Designing an antibody against the POTRA domain of FtsQ

Our target is the POTRA domain of FtsQ, a cell division protein from Caulobacter vibrioides. The site spans a strand, a helix and neighboring loops, and our binder is an antibody Fv. Every structure and outcome here is computed rather than measured.

The target: FRLKTVHIRGASATAQADILKASGLYLDQPTLGMDLADVRDRVQGVGWVKDAKVVRMLPDTVLIAVEER

The starting design: VH: QVQLVESGAEVKKPGSSVKVSCKASGGTSDIYAVSWVRQAPGRGLEWMGRFVSGNDETNYAQNFPGRVTITADKSTSTVYMELRSLTSDDTAVYYCARRTLTSEDVVWGQGTMVTVSS VL: AIRMTQSPSTLSASVGDRVTITCRASQTIDDDLAWYQQKPGKAPKLLIYDADDLASGVPSRFSGSGSGTEFTLTISSLQPDDFATYYCQQDYDVSQLTFGQGTRLEIK

Backbone model:
């Protein structure tokens, strides 16, 4: 199982690039061993992010939902 | 905004090789995944292969057996495609295209015309 | 590799017409299908991703539908700017991306 797509909710298209970069996620990384708590913590480190939820949708998708401050 | 800028047009002899570059600049210049796609005059789009920067994996279309090599220089955000053993059937425009982890984030280069003639 | 077959190969239509282009995959590709528009001398432009999601800046007269093996691109009211060639592309197997052969849309 390899990461193919990240869906980002709660952020504008231009803000999504910051979320994606902060997440540390990369194309084709293994999804079964993925540390979702680490991904969430990285995304919550973005200054304008109040809260984040990260859901793994096997085999190949991650959803990141953010709430802005 | 990110832009992909390809190297200039090439005229090549049959039997030679061509190496086309694709440089990402502006916006986020990270490579993510870059595909090479060619289009012969009046013909459709033909995927040749891709490079994925996260794991440095390459994948090649099966209709170019052993003729294509895709490499990258992450320090310059540049991806290269080399096509060997050229014939006149390889005359085409060669595009690079980058996608990120989000499905709609796709950017194309301007295309590089490669002409193979004796 | 997953084969993508478009129909028709060429389509002639008038401004204002509703136009439908079909793409069939040789196996299920779920909703992992994109539609591109290409005009002469230009790089392809993404219209639709994930079968039915409209790309940013694309007019709402464009829509996509389908899942599995059968997909359609619809232009609800054809405009002069829509004269182009259209390609479907699967990204279900990202190690072997494939395009349909293209549909050339001509204005009568």
């Amino acid at each position: 199982f390899r990461l193919k797509t990240v869906h980002i909710r709660g952020a504008s298209a231009t803000a999504q690039a910051d979320i994606l970069k902060a997440s540390g996620l990369y194309l084709d990384q293994p999804t079964l061993g993925m540390d979702l708590a680490d991904v969430r913590d990285r995304v919550q480190g973005v200054g304008w992010v109040k809260d984040a939820k990260v859901v793994r949708m096997l085999p190949d998708t991650v959803l990141i939902a953010v709430e802005e401050r | 905004q990110v832009q992909l800028v390809e190297s200039g047009a090439e005229v090549k002899k049959p039997g030679s090789s061509v190496k086309v570059s694709c440089k990402a600049s502006g916006g986020t210049s990270d490579i993510y995944a870059v595909s090479w796609v060619r289009q012969a005059p009046g013909r459709g789009l033909e995927w040749m292969g891709r490079f994925v920067s996260g794991n440095d994996e390459t994948n090649y279309a099966q209709n170019f057996p052993g003729r294509v090599t895709i490499t990258a220089d992450k320090s310059t955000s540049t991806v290269y495609m080399e096509l060997r053993s050229l014939t006149s059937d390889d005359t085409a425009v060669y595009y690079c295209a980058r996608r990120t982890l989000t499905s709609e984030d796709v950017v194309w280069g301007q295309g590089t015309m490669v002409t193979v003639s004796s | 590799a997953i084969r993508m077959t478009q129909s028709p190969s060429t389509l002639s239509a008038s401004v204002g017409d509703r136009v439908t282009i079909t793409c069939r995959a040789s196996q299920t590709i779920d909703d992992d299908l994109a539609w591109y528009q290409q005009k002469p001398g230009k790089a392809p432009k993404l219209l639709i991703y994930d079968a039915d999601d409209l790309a940013s800046g694309v007019p709402s007269r464009f829509s996509g539908s389908g899942s599995g093996t059968e997909f359609t691109l619809t232009i609800s009211s054809l405009q002069p700017d829509d004269f182009a060639t259209y390609y479907c592309q699967q990204d279900y197997d990202v190690s072997q991306l494939t395009f349909g052969q293209g549909t050339r849309l001509e204005i009568k």

Numbering is sequential along each chain. Binder residues carry the label VH or VL, and all others are the target's. At the outset, VH Leu101 sits among Leu3, Val6, Leu20, Leu25, Tyr26 and Leu27, while charged binder residues pair with Arg2, Lys4 and Asp28.

We begin with VH Ser29Thr in CDR-H1, where the serine has no steady target contact. This form is predicted to grip about as tightly as the start, which we keep. The threonine also stays clear, so its extra methyl seems to have nothing to touch.

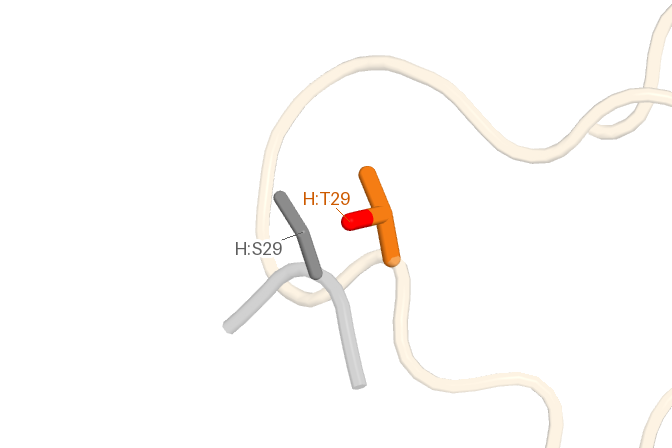
VH Ser29Thr, with no target residue near enough to draw; close-ups show old side chains in gray, new ones in orange and target residues in blue. Here and below, any dashes link polar atoms that lie close in one sampled model; only those that persist from model to model count as bonds in the text.

Next is VL Val94Thr in CDR-L3, where the valine rests against Lys4. The computed verdict is neutral, and we keep valine. Threonine only grazes Asp28, suggesting that the valine's contact contributes little.

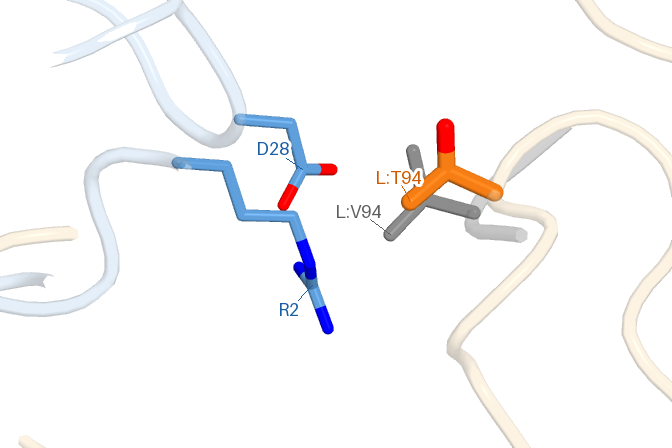
VL Val94Thr near Arg2 and Asp28, with the old binder overlaid on the new pose.

VL Asp91Glu lengthens a CDR-L3 residue whose backbone hydrogen-bonds to Lys4. The replacement leaves predicted affinity about level and is set aside. The bond shifts to Arg2, plausibly an even trade.

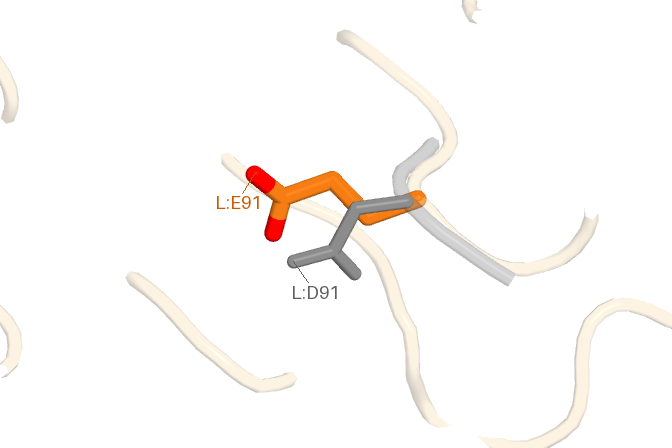
VL Asp91Glu, with the old binder overlaid on the new pose and no target residue close enough to draw.

In CDR-H2, VH Gly54Ile replaces a glycine that brushes Tyr26. The modelled grip is far weaker, and no reliable pose emerges. A branched side chain may crowd the target, or the loop may need glycine's flexibility.

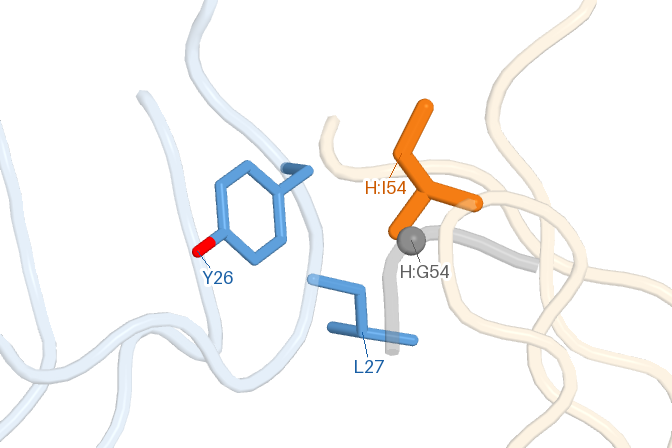
VH Gly54Ile beside Tyr26 and Leu27.

VH Ile31Val shortens a CDR-H1 residue with no lasting target contact. The prediction is a gain, making this the best design so far. Valine lies against Leu20 and Tyr26, while VL Asp32 and VL Asp91 gain salt bridges to Arg2. The smaller hydrophobic side chain probably lets the whole interface settle differently.

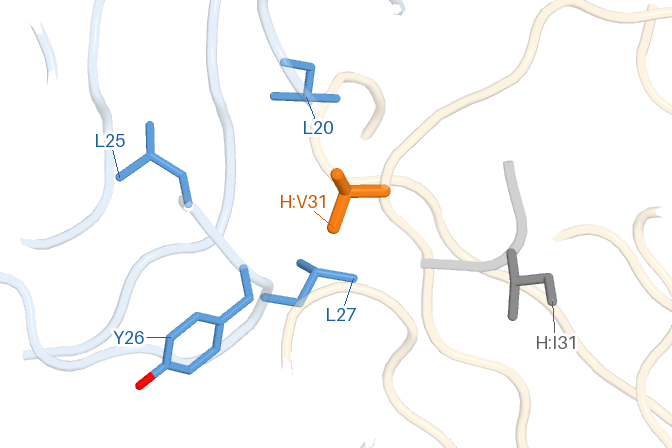
VH Ile31Val with Leu20, Leu25, Tyr26 and Leu27, the old binder overlaid on the new pose.

Now take VL Asp32Trp in CDR-L1, where the aspartate forms salt bridges with Arg2 and Lys4. The replacement sharply reduces predicted affinity, so we drop it. Tryptophan leans on Arg2, but that apparently cannot replace a negative charge between positive side chains.

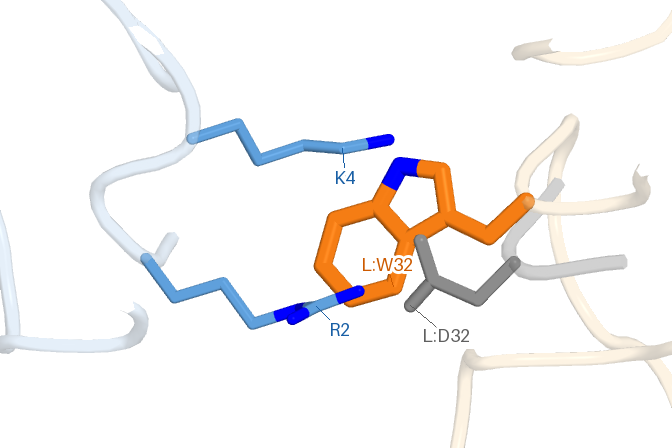
VL Asp32Trp with Arg2 and Lys4.

The next trial combines VH Asp30Phe + VH Arg99Ser + VH Leu101Tyr + VL Tyr92Glu. VH Asp30 grazes Leu20, and VL Tyr92 grazes Arg2. In CDR-H3, VH Arg99 hydrogen-bonds to the Lys4 backbone, and VH Leu101 fills its hydrophobic patch. This form is expected to hold far less tightly, and it has no dependable pose. Disturbing those CDR-H3 contacts is a plausible cause, though we cannot single out a replacement.

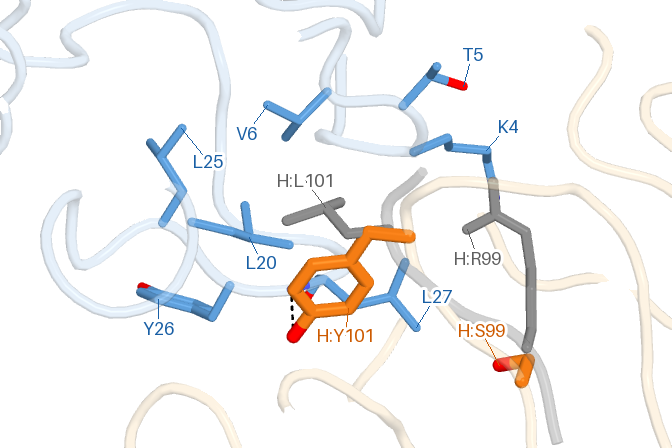
VH Leu101Tyr and VH Arg99Ser amid Lys4, Thr5, Val6, Leu20, Leu25, Tyr26 and Leu27.

We turn to VH Thr100Glu + VL Asp91Thr + VL Val94Thr + VL Leu97Phe. VH Thr100 just reaches Leu27, VL Asp91 bonds to Arg2 through both backbone and charge, VL Val94 touches Arg2 and Asp28, and VL Leu97 has no steady contact. The computed verdict is a gain, and we carry the set forward. Of the new residues, only VL Thr94 steadily touches the target, at Arg2. Elsewhere, VH Arg99 gains a hydrogen bond to Thr5, and VH Thr102 takes over Leu20 from VH Leu101. CDR-H3 may be better seated, but no single replacement earns the credit.

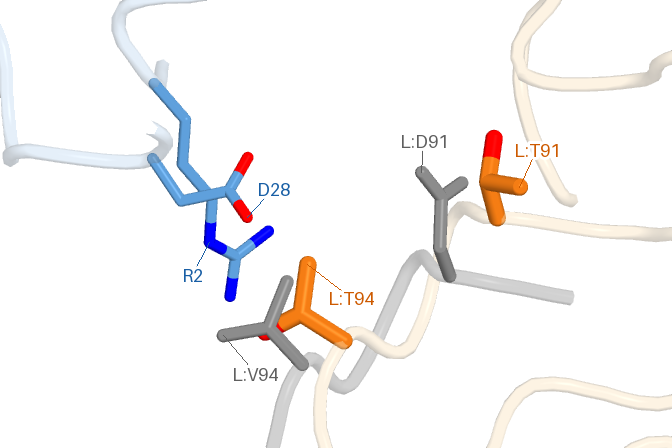
VL Val94Thr and VL Asp91Thr near Arg2 and Asp28.

Back in CDR-H2, VH Asn55Pro replaces a residue lying against Tyr26. The replacement enhances predicted affinity and joins the best design so far. Proline keeps that contact, and VL Thr94 now reaches Asp28. The proline ring may suit an aromatic neighbor while stiffening the loop.

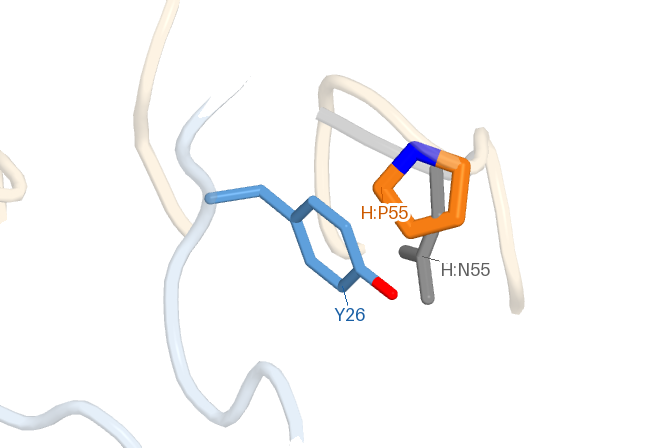
VH Asn55Pro beside Tyr26.

VH Tyr32Gln changes a CDR-H1 residue that by now only skims Leu27. The modelled hold is much weaker, so tyrosine stays. Glutamine grazes Leu20, and contacts vanish between VH Val31 and Tyr26, VH Leu101 and Thr5, and VH Thr102 and Leu20. The ring likely props up the surrounding loops.

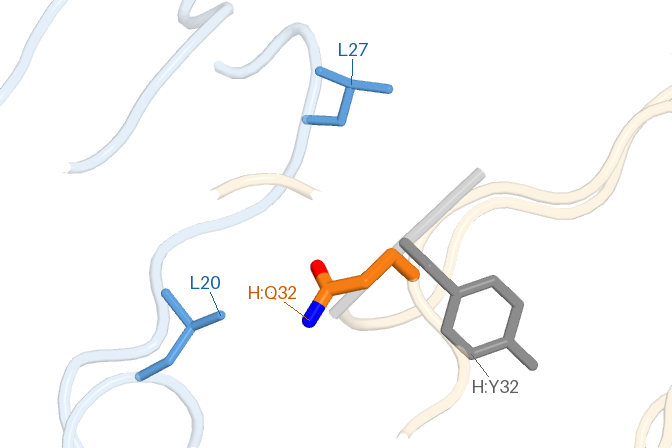
VH Tyr32Gln with Leu20 and Leu27.

Consider VH Val31Met + VH Arg99Trp + VL Asp50Arg + VL Thr94Val. VH Val31 touches Leu20 and Tyr26, VH Arg99 hydrogen-bonds to Lys4 and Thr5, and VL Thr94 touches Arg2 and Asp28. VL Asp50, in CDR-L2, pairs with Lys4 but lies near Asp60. The prediction is a large loss, with no trustworthy pose. Turning Lys4's partner positive could hurt, as could losing the hydrogen bonds, but we cannot separate these effects.

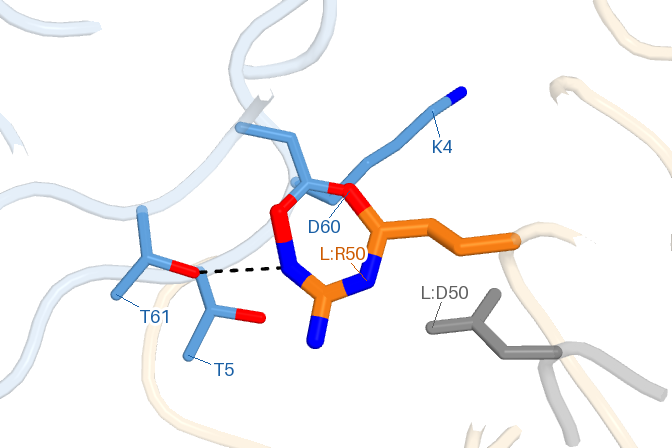
VL Asp50Arg with Lys4, Thr5, Asp60 and Thr61.

Then comes VH Tyr32Pro + VH Arg50Thr + VH Thr102Lys. The old residues respectively skim Leu27, form a salt bridge with Asp28 and rest on Leu20. Together the replacements greatly reduce predicted affinity, and the pose is uncertain. Removing the tyrosine is already suspect, and the lost salt bridge or a charge beside Leu20 may add to the cost.

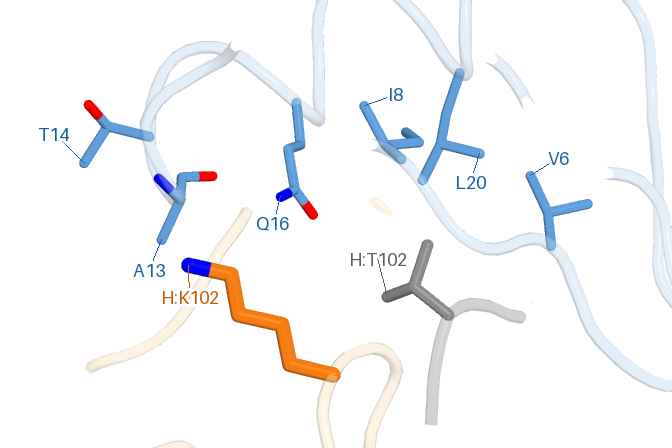
VH Thr102Lys, overlaid on the earlier design's pose, near Val6, Ile8, Gln16 and Leu20.

We next try VH Val31Tyr + VH Arg99Ile + VL Thr91Lys + VL Tyr92Arg. The VH residues hold Leu20 and Tyr26, and Lys4 and Thr5, as before. VL Thr91 now bonds to Arg2 through its backbone, and VL Tyr92 brushes it. The expected grip is far looser, with no convincing pose. Positive charges near Arg2 may repel it, and isoleucine cannot make arginine's hydrogen bonds, though neither cause is isolated.

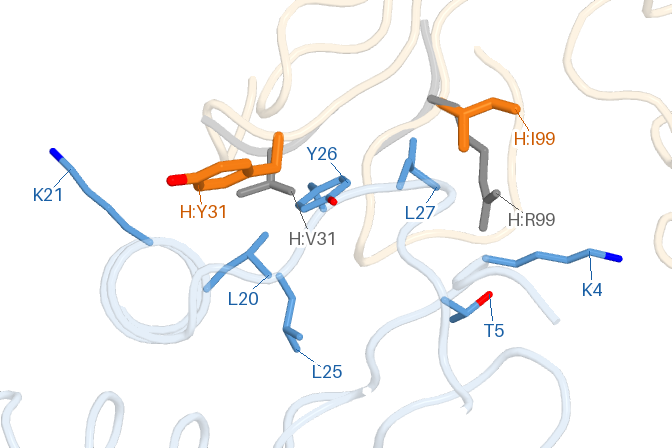
VH Val31Tyr and VH Arg99Ile with Lys4, Thr5, Leu20, Tyr26 and Leu27.

Here is VH Ser29Leu + VH Val52Tyr + VH Pro55Val + VH Leu101Tyr. VH Ser29 now grazes Leu20, VH Val52 grazes Leu27, VH Pro55 meets Tyr26, and VH Leu101 occupies its patch. The computed verdict is a large loss, so we discard the set. Yet VH Leu29 reaches Gln16 and Ala17, VH Tyr52 hydrogen-bonds to Asp28, and VH Val55 retains Tyr26. VH Tyr101 keeps leucine's backbone bond to Val6 but loses Leu3, Thr5 and Leu25. A poorer central fit may outweigh the new contacts, although any of the replacements could contribute.

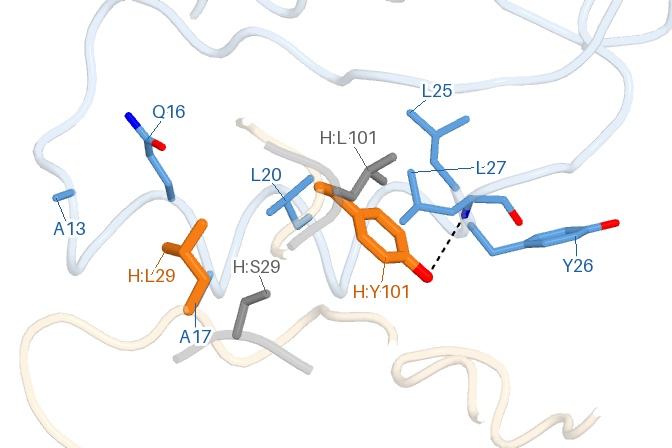
VH Leu101Tyr and VH Ser29Leu with Gln16, Ala17, Leu20, Leu25, Tyr26 and Leu27.

Now we try VH Ser29Thr + VH Glu57Arg + VH Arg99Lys. The serine grazes Leu20, the CDR-H2 glutamate has no steady contact at this stage, and the arginine bonds to Lys4 and Thr5. The combination enhances predicted affinity and becomes the best design so far. VH Thr29 settles against Ala17 and Leu20, VH Lys99 keeps the Lys4 backbone bond and touches Leu27, and VH Arg57 makes no lasting contact. Closer packing may explain the gain, but we cannot apportion it, and VH Ser29Thr alone was neutral in the starting design.

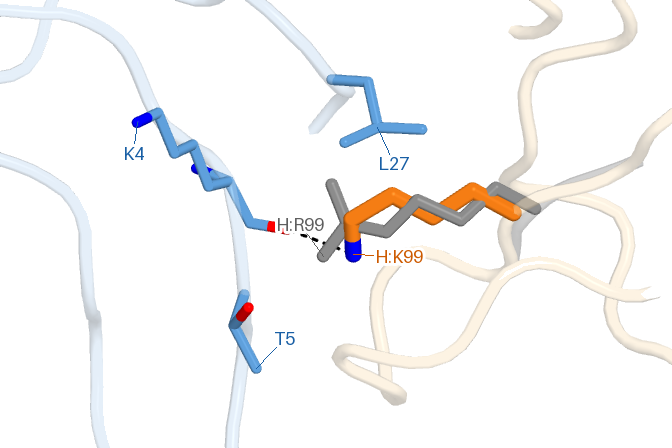
VH Arg99Lys with Lys4, Thr5 and Leu27.

VH Leu101Phe enlarges the residue nestled among Leu3, Thr5, Val6, Leu20 and Leu25 through Leu27. This form is predicted to grip less tightly, so leucine stays. Phenylalanine keeps those contacts and adds Lys4, and VH Lys99 gains a bond to Thr5. However, VH Val31 loses Leu20 and Tyr26, and VH Lys99 loses Leu27. The ring probably pushes neighboring binder residues off the target.

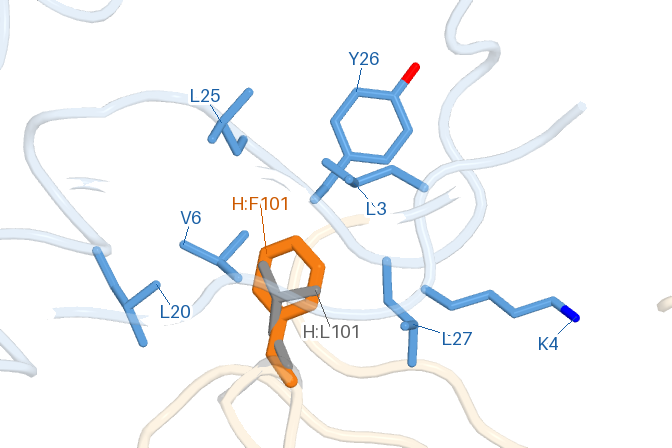
VH Leu101Phe among Leu3, Lys4, Val6, Leu20, Leu25, Tyr26 and Leu27.

The overall best design therefore carries VH Ser29Thr + Ile31Val + Asn55Pro + Glu57Arg + Arg99Lys + Thr100Glu and VL Asp91Thr + Val94Thr + Leu97Phe. It is predicted to bind far better than the start, with a confidently modelled interface.

Its sequence: VH: QVQLVESGAEVKKPGSSVKVSCKASGGTTDVYAVSWVRQAPGRGLEWMGRFVSGPDRTNYAQNFPGRVTITADKSTSTVYMELRSLTSDDTAVYYCARKELTSEDVVWGQGTMVTVSS VL: AIRMTQSPSTLSASVGDRVTITCRASQTIDDDLAWYQQKPGKAPKLLIYDADDLASGVPSRFSGSGSGTEFTLTISSLQPDDFATYYCQQTYDTSQFTFGQGTRLEIK

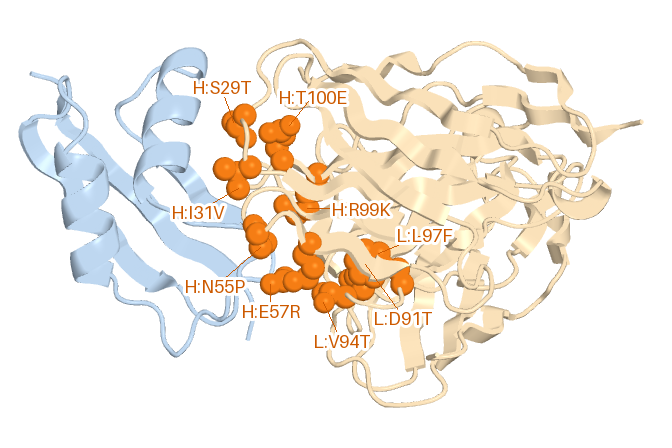
The final complex, with the target in pale blue, the binder in pale orange and side chains that differ from the start as orange spheres.

So what does this target want? The predictions favor leucine at VH 101, filling the hydrophobic patch and pairing its backbone with Val6. Around it they favor compact side chains: valine at VH 31 and proline at VH 55 against Tyr26, and, less certainly, threonines at VH 29 and VH 102 against Leu20. The favored designs keep a long hydrogen-bond donor at VH 99 for the Lys4 backbone, aspartates at VL 32 and VL 50 facing the Arg2 and Lys4 region, and arginine at VH 50 opposite Asp28.

The predictions argue against an aromatic ring at VH 101, a bulky replacement for VH Gly54, and giving up VL Asp32 or VH Tyr32, even though that tyrosine hardly touches the target. New positive charges near Arg2 and Lys4 also look unfavorable, though they appear only in combined trials.